Scientist: The target is a DUF1259 domain-containing protein from Actinomycetota, possibly just one domain of it: MATQHTRDVELPYPYPVVLDAIARSAPTAGITVNTVDPARGMVFGVRSMSMFSWGENVTMQLGQTAPTAPTQLRITSALAFGLVDWGRNRKNVDAVLAALTAFLDQHAAAARLA

The starting design is a 73-residue minibinder: SNVHVEPDMSAAELARIGGRLFIEQQKAMAEAAKNRGSKKGKELEKKIMELFKILEVTRKYYNTQVMKAFLNQ

The two are predicted to dock like this:
């Protein structure tokens, strides 16, 4: 029984490109971005409450080892309280990554790192 | 009403209150489905909407507390 799911990925784009892409693509995955700390690479987002779900918090942490290096991204989706998530946290992470990579492919191809 | 939430309550307390209210709402929804179209069903629908409003406020306060904790790490 899991209450959260965390994924670490490396994206072949510069840090500011990924950060902008997160903000612009998150709504496609149903995630509202509430706060961004660009200097620390921290993003706080939420999936809203419904009649059938308390909702999830989706947080992202970005890093890079050098300005020209790929972006390190950690995504965590977590339940607001301790019910079984039935794979919803994994589905949230999958949806965020799908929306993000589609956005990067469509709109940031010129910035892609070798 | 008997339910009291404050914006400065801890995330743990807000989650506990929200969890209890969410379970209460789910029970009311199940009962309303059994009484659809009746006077009792309409009263339950009113209760469900009242609970949802309190839950929205509780979720908002909870989000603020969790966001602060995340940004302070």
């Amino acid at each position: 029984m899991a209450t959260q799911h965390t994924r670490d990925v490396e994206l072949p784009y510069p840090y500011p490109v990924v950060l902008d892409a997160i903000a612009r693509s998150a709504p496609t995955a149903g995630i509202t971005v509430n706060t961004v700390d660009p200097a620390r690479g921290m993003v706080f987002g939420v999936r809203s409450m419904s009649m059938f779900s308390w909702g999830e918090n989706v947080t992202m942490q970005l890093g890079q080892t050098a300005p020209t290096a790929p972006t390190q991204l950690r995504i965590t989706s977590a339940l607001a309280f301790g019910l079984v998530d039935w794979g919803r946290n994994r589905k949230n992470v999958d949806a965020v990554l799908a929306a993000l990579t589609a956005f990067l492919d469509q709109h940031a191809a010129a910035a892609r790192l070798a | 009403s008997n339910v009291h939430v404050e914006p400065d309550m801890s995330a743990a307390e807000l989650a506990r209150i929200g969890g209890r209210l969410f379970i209460e709402q789910q029970k009311a929804m199940a009962e309303a489905a059994k009484n659809r179209g009746s006077k009792k069903g309409k009263e339950l629908e009113k209760k469900i909407m009242e609970l949802f409003k309190i839950l929205e406020v509780t979720r908002k306060y909870y989000n603020t507390q969790v966001m602060k904790a995340f940004l302070n790490q």

What does the site look like?

Colleague: On the target, strands present T35, M42, F44, V46, N57 and T59, while neighbouring loops supply R40, the stretch from M49 to W54, A80 and F81. Much of that surface is hydrophobic. The binder's second helix runs across both regions, and its first helix meets the loops. Every structure and binding effect here comes from prediction, not from laboratory measurement.

Scientist: The first trial is Y62H, in the binder's second helix. What happens?

Colleague: Computed binding is essentially unchanged. Histidine, like tyrosine, rests against target A80 and hydrogen-bonds to its backbone, so either polar ring seems able to do the job. Y62 stays.

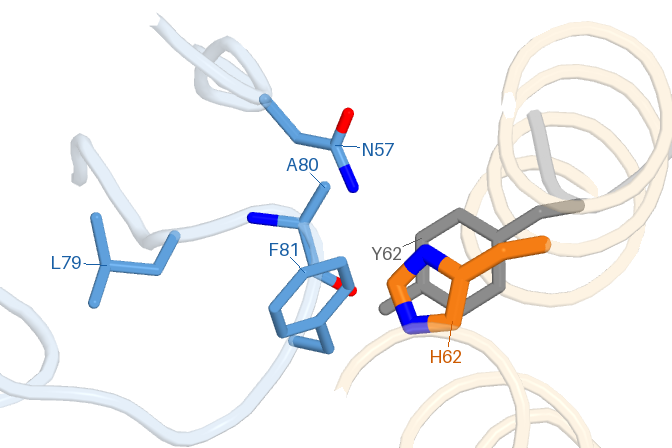
Binder swap Y62H near target N57, L79, A80 and F81, with the old side chain gray, the new one orange and target residues blue. Each close-up shows one of several predicted models, with close polar atoms joined by dashes; the text counts only contacts that most of the models share.

Scientist: What about G18E/L71N, one swap in each helix?

Colleague: That scores far below the starting design, with no reliable placement on the target. Binder G18 only grazes target W54, while L71 lies against target T35 and bonds to R40 through its backbone. Adding a charge near the tryptophan could hurt, as could making the leucine polar, but the pair can't be separated.

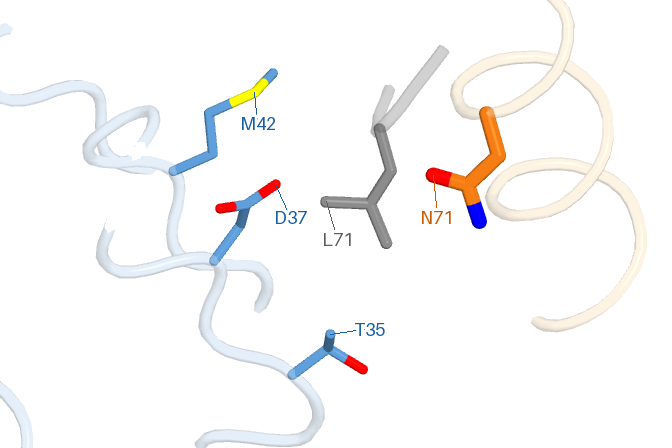
L71N overlaid on the earlier design's pose, with target T35, D37 and M42.

Scientist: And T58M/V66W, both in the second helix?

Colleague: The pair is predicted to weaken binding, and the model finds no convincing pose. Binder T58 has no consistent partner beforehand, and V66 sits against target F44. Tryptophan may be too bulky there, though the methionine could also be responsible. Neither is kept.

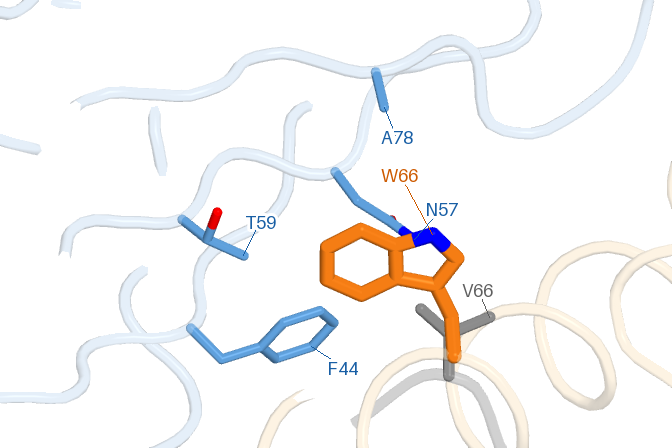
V66W beside target F44, N57, T59 and A78.

Scientist: How does F70Q fare, near the end of that helix?

Colleague: Computed binding goes down sharply, and the pose becomes uncertain. Binder F70 covers target M42, F44 and T59 on the strands. A flexible, polar glutamine presumably can't replace a broad, flat ring on that surface.

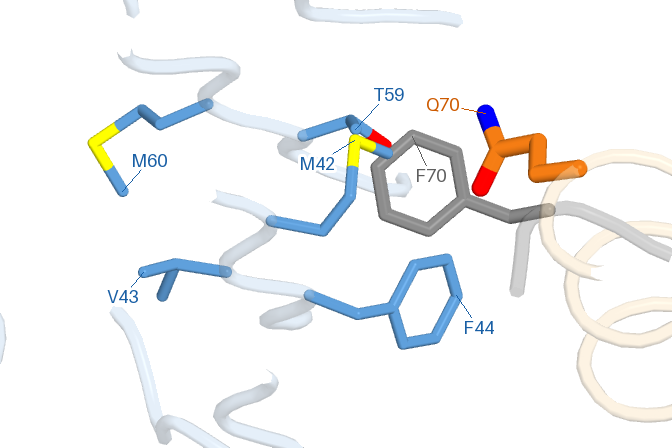
F70Q with target M42, V43, F44, T59 and M60.

Scientist: What does V66T do?

Colleague: It scores above the starting design. Valine leans on target F44, whereas threonine hydrogen-bonds to target N57. The two have nearly the same shape, so the likely benefit is a hydroxyl that reaches a polar partner without added bulk. Binder M29 loses touch with target M51, but the V66T variant still becomes the working design.

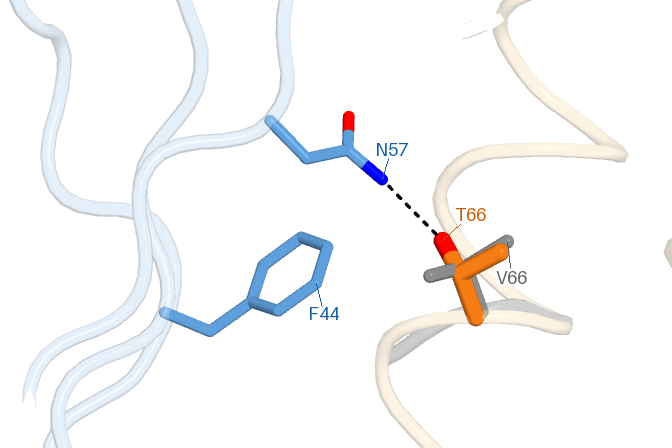
V66T between target F44 and N57.

Scientist: On that background, what about F22L/F70R?

Colleague: This is predicted to weaken binding greatly, leaving no trustworthy pose. In the working design, binder F22 in the first helix meets target F52, S53 and F81, while F70 spans target M42, V43, F44 and T59. Both rings go at once. Arginine seems ill suited to that largely nonpolar strand patch, but its share of the loss is unknown.

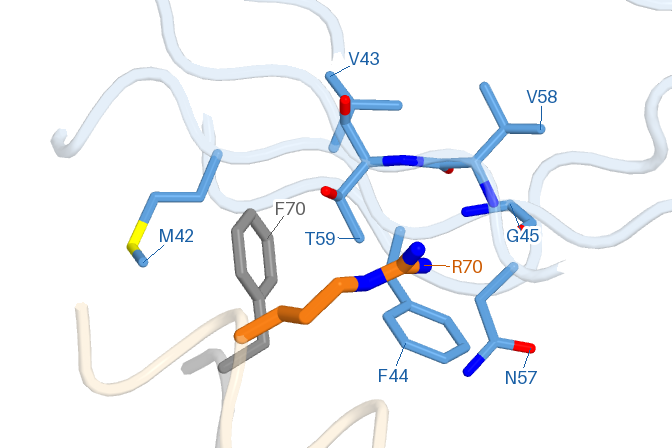
F70R overlaid on the earlier design's pose, with target M42, V43, F44, G45, N57, V58 and T59.

Scientist: Next is Q26L/F52H, where both helices face the target's M51 loop.

Colleague: Computed binding goes down. Binder Q26 hydrogen-bonds to the backbone of target M51, which a leucine side chain can't do, and L26 finds no lasting contact. Binder F52 nestles against target M49, S50 and M51, but the smaller, more polar histidine only brushes the two methionines. Binder R59 also leaves target M49. Either swap could contribute, and both are dropped.

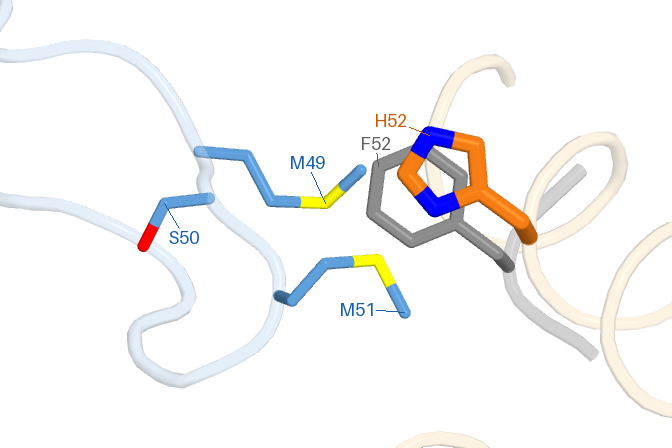
Binder F52H against target M49, S50 and M51.

Scientist: And N63F/L71M, over the strands?

Colleague: They score below the working design. Binder N63 only skims target N34, F44 and V46, and phenylalanine presses against them. M71 keeps the leucine's contact with target M42 and its backbone bond to R40, and adds T35. However, binder R59 loses its hydrogen bonds to target N57 and the E56 backbone. The extra packing may come at the expense of nearby polar contacts.

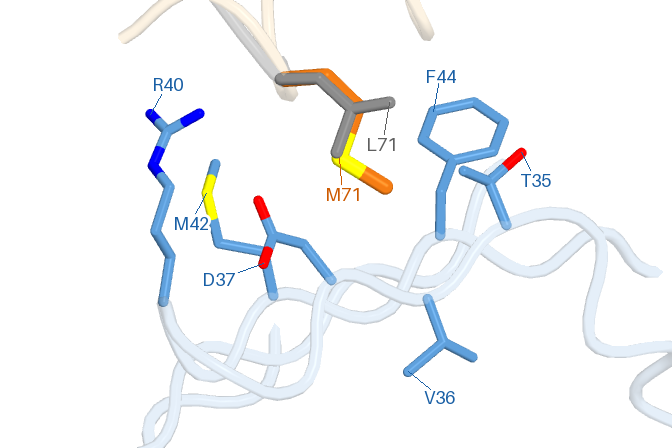
L71M with target T35, V36, D37, R40, M42 and F44.

Scientist: What happens with F70I?

Colleague: It falls far below the working design in the predictions, with no dependable pose. Isoleucine is hydrophobic, so that property alone appears insufficient. Its shorter, branched side chain probably can't cover target M42, V43, F44 and T59 as the ring does.

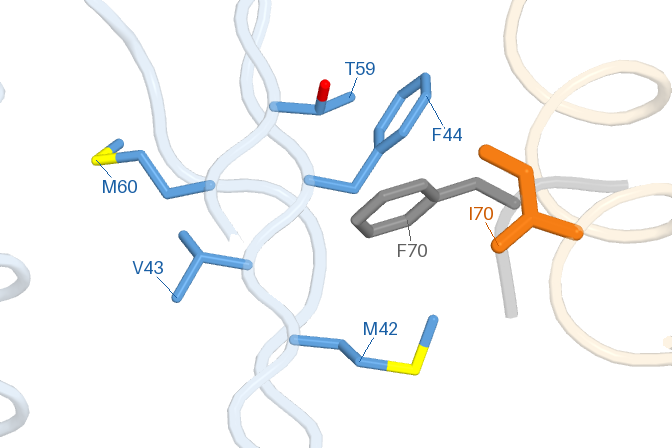
F70I overlaid on the earlier design's pose, with target M42, V43, F44, T59 and M60.

Scientist: How about R59N, in the middle of the second helix?

Colleague: That swap is predicted to strengthen binding, and it joins the working design. Arginine touches target M49, W54 and A80, and hydrogen-bonds to N57 and the backbones of W54 and E56. Asparagine keeps just the M49 contact and the W54 backbone bond. Meanwhile, binder N63 settles against target V46 and bonds to N57, and binder I48 reaches target M51. A short, neutral residue may let its neighbours seat better, even while doing less itself.

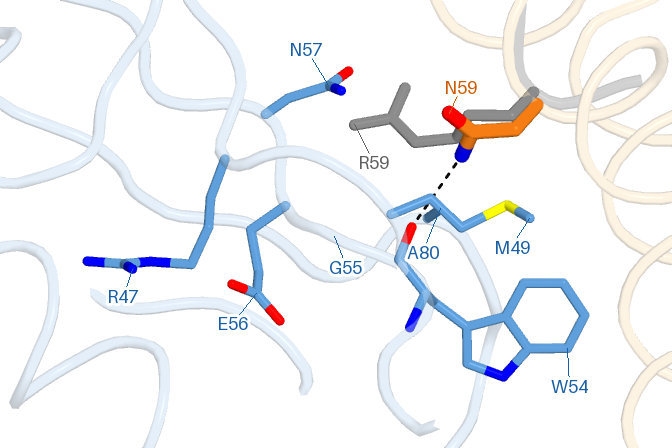
R59N among target R47, M49, W54, G55, E56, N57 and A80.

Scientist: Then G19A/F52Y, one in each helix?

Colleague: Computed binding goes up, so both are carried forward. Binder G19 scarcely reaches target F81, while alanine's methyl group rests on it. Alanine also generally stabilizes helices better than glycine. Binder Y52 preserves the phenylalanine's contacts with target M49, S50 and M51, and binder M29 replaces I48 against M51. The new F81 contact is a plausible cause, but neither swap is tested alone.

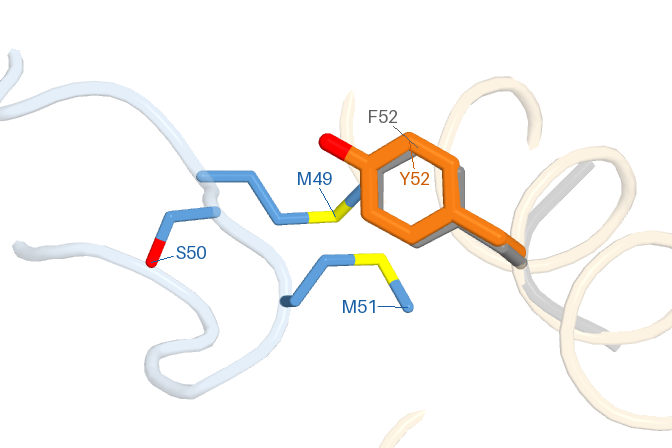
Binder F52Y beside target M49, S50 and M51.

Scientist: What does N59K give?

Colleague: A design that scores below the working one. Lysine retains the asparagine's contacts with target M49 and W54, adding G55 and a bond to the R47 backbone. Binder A19 and F22 gain contacts too, yet binder N63 loses its bond to target N57. As with arginine, a long, positive side chain here seems to interfere with that pairing. N59 stays.

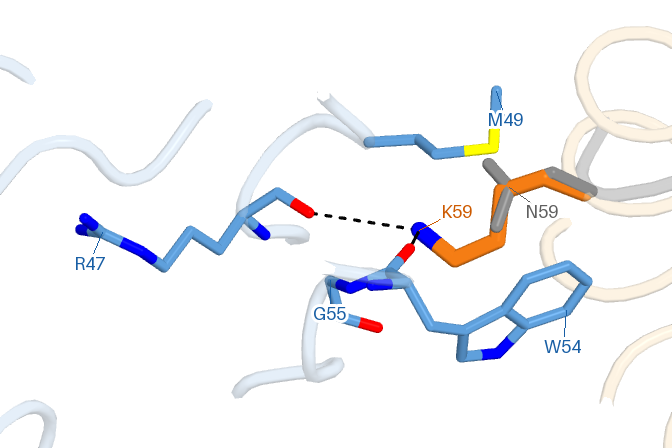
N59K with target R47, M49, W54 and G55.

Scientist: And A15G, in the first helix?

Colleague: It is predicted to weaken binding. Alanine lightly touches target A80 and F81, and glycine only F81. The larger changes are elsewhere: binder F22 trades target F52 for W54, binder Q26 and M29 let go of target M51, and binder L55 and T58 pick up target F81. Glycine may loosen the helix and shift it along the loop. The alanine is retained.

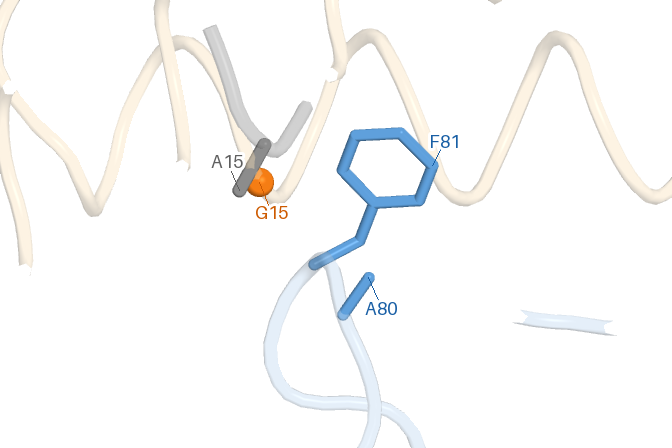
A15G near target A80 and F81.

Scientist: What about Y52F/N63D, in the second helix?

Colleague: Computed binding drops steeply, and no pose is reliable. Binder Y52 lies on target M49, S50 and M51, and N63 touches target V46 while bonding to N57. Earlier designs dock with phenylalanine at 52, so suspicion falls on aspartate, which can't donate a side-chain hydrogen bond and puts a charge beside a valine. That remains an inference, since the swaps come together.

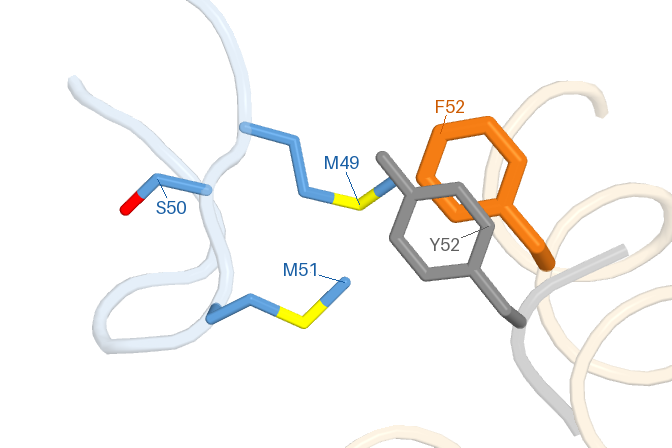
Binder Y52F with target M49, S50 and M51.

Scientist: How does M67T do, over the strands?

Colleague: It scores far below the working design. Both methionine and threonine touch target F44, and the only contact lost is between binder M29 and target M51, so the contacts don't explain a drop this large. Threonine may cover the ring less fully or suit the helix less well. M67 remains.

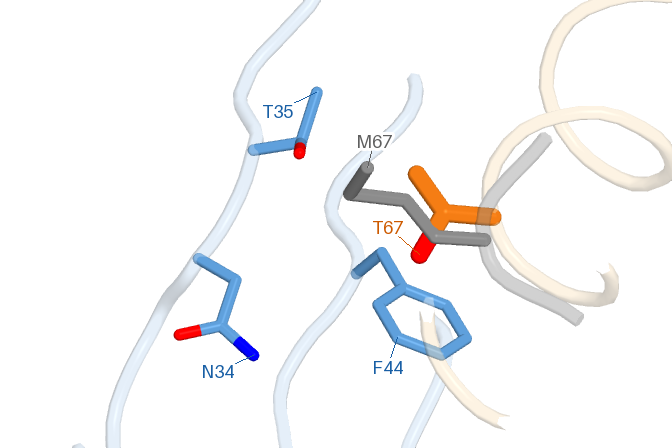
M67T near target N34, T35 and F44.

Scientist: And F70L?

Colleague: Leucine is predicted to weaken binding severely, with no credible pose. In the working design, F70 extends over target M42, V43, F44, T59 and Q61. Leucine is hydrophobic and comfortable in helices, which points again to the ring's size and flatness as what matters.

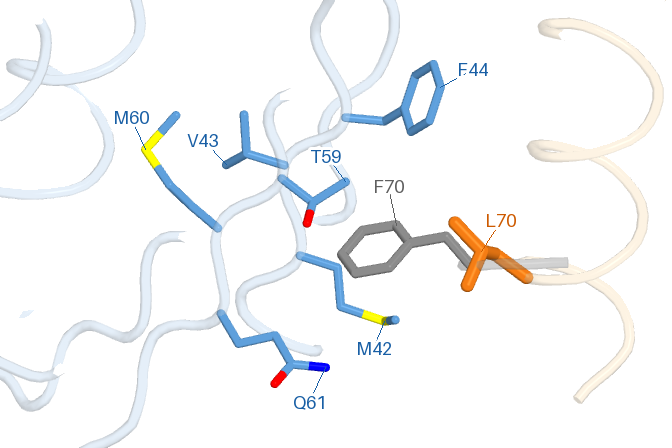
F70L overlaid on the earlier design's pose, with target M42, V43, F44, T59, M60 and Q61.

Scientist: Which design comes out best overall?

Colleague: The one carrying G19A/F52Y/R59N/V66T. It scores far above the start, and its predicted interface is confident. Its sequence is: SNVHVEPDMSAAELARIGARLFIEQQKAMAEAAKNRGSKKGKELEKKIMELYKILEVTNKYYNTQTMKAFLNQ

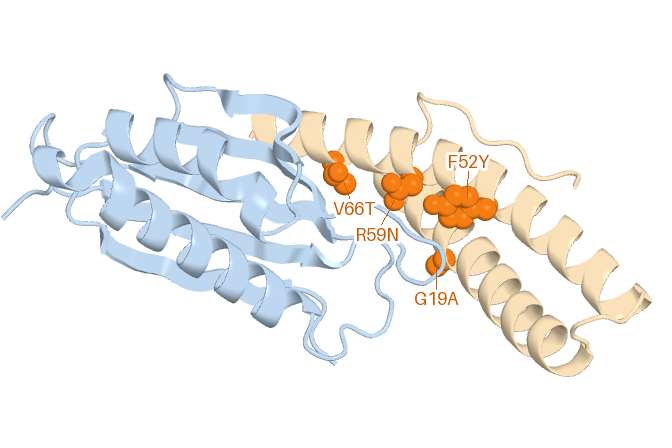
The whole final complex, with the target pale blue, the binder pale orange and side chains that differ from the start as orange spheres.

Scientist: So what does this target want from a binder?

Colleague: Over the strands, the predictions favor phenylalanine at binder position 70 and methionine at 67, both on target F44. Beside them, they favor small, neutral, polar residues: N63 and T66 bonding to target N57, and N59 bonding to the target's W54 backbone.

At the loops, the best design places Y52 across target M49 to M51, F22 on target F52 and S53, Q26 at the M51 backbone and A19 on F81, though those positions are only varied in paired trials. Binder position 62 accepts tyrosine or histidine against target A80.

The predictions argue against giving up the ring at 70, even for another hydrophobic residue, and against threonine at 67, long positive side chains at 59 and glycine at 15. With less certainty, they also disfavor bulk at 63 or 66, a negative charge at 63 and histidine at 52.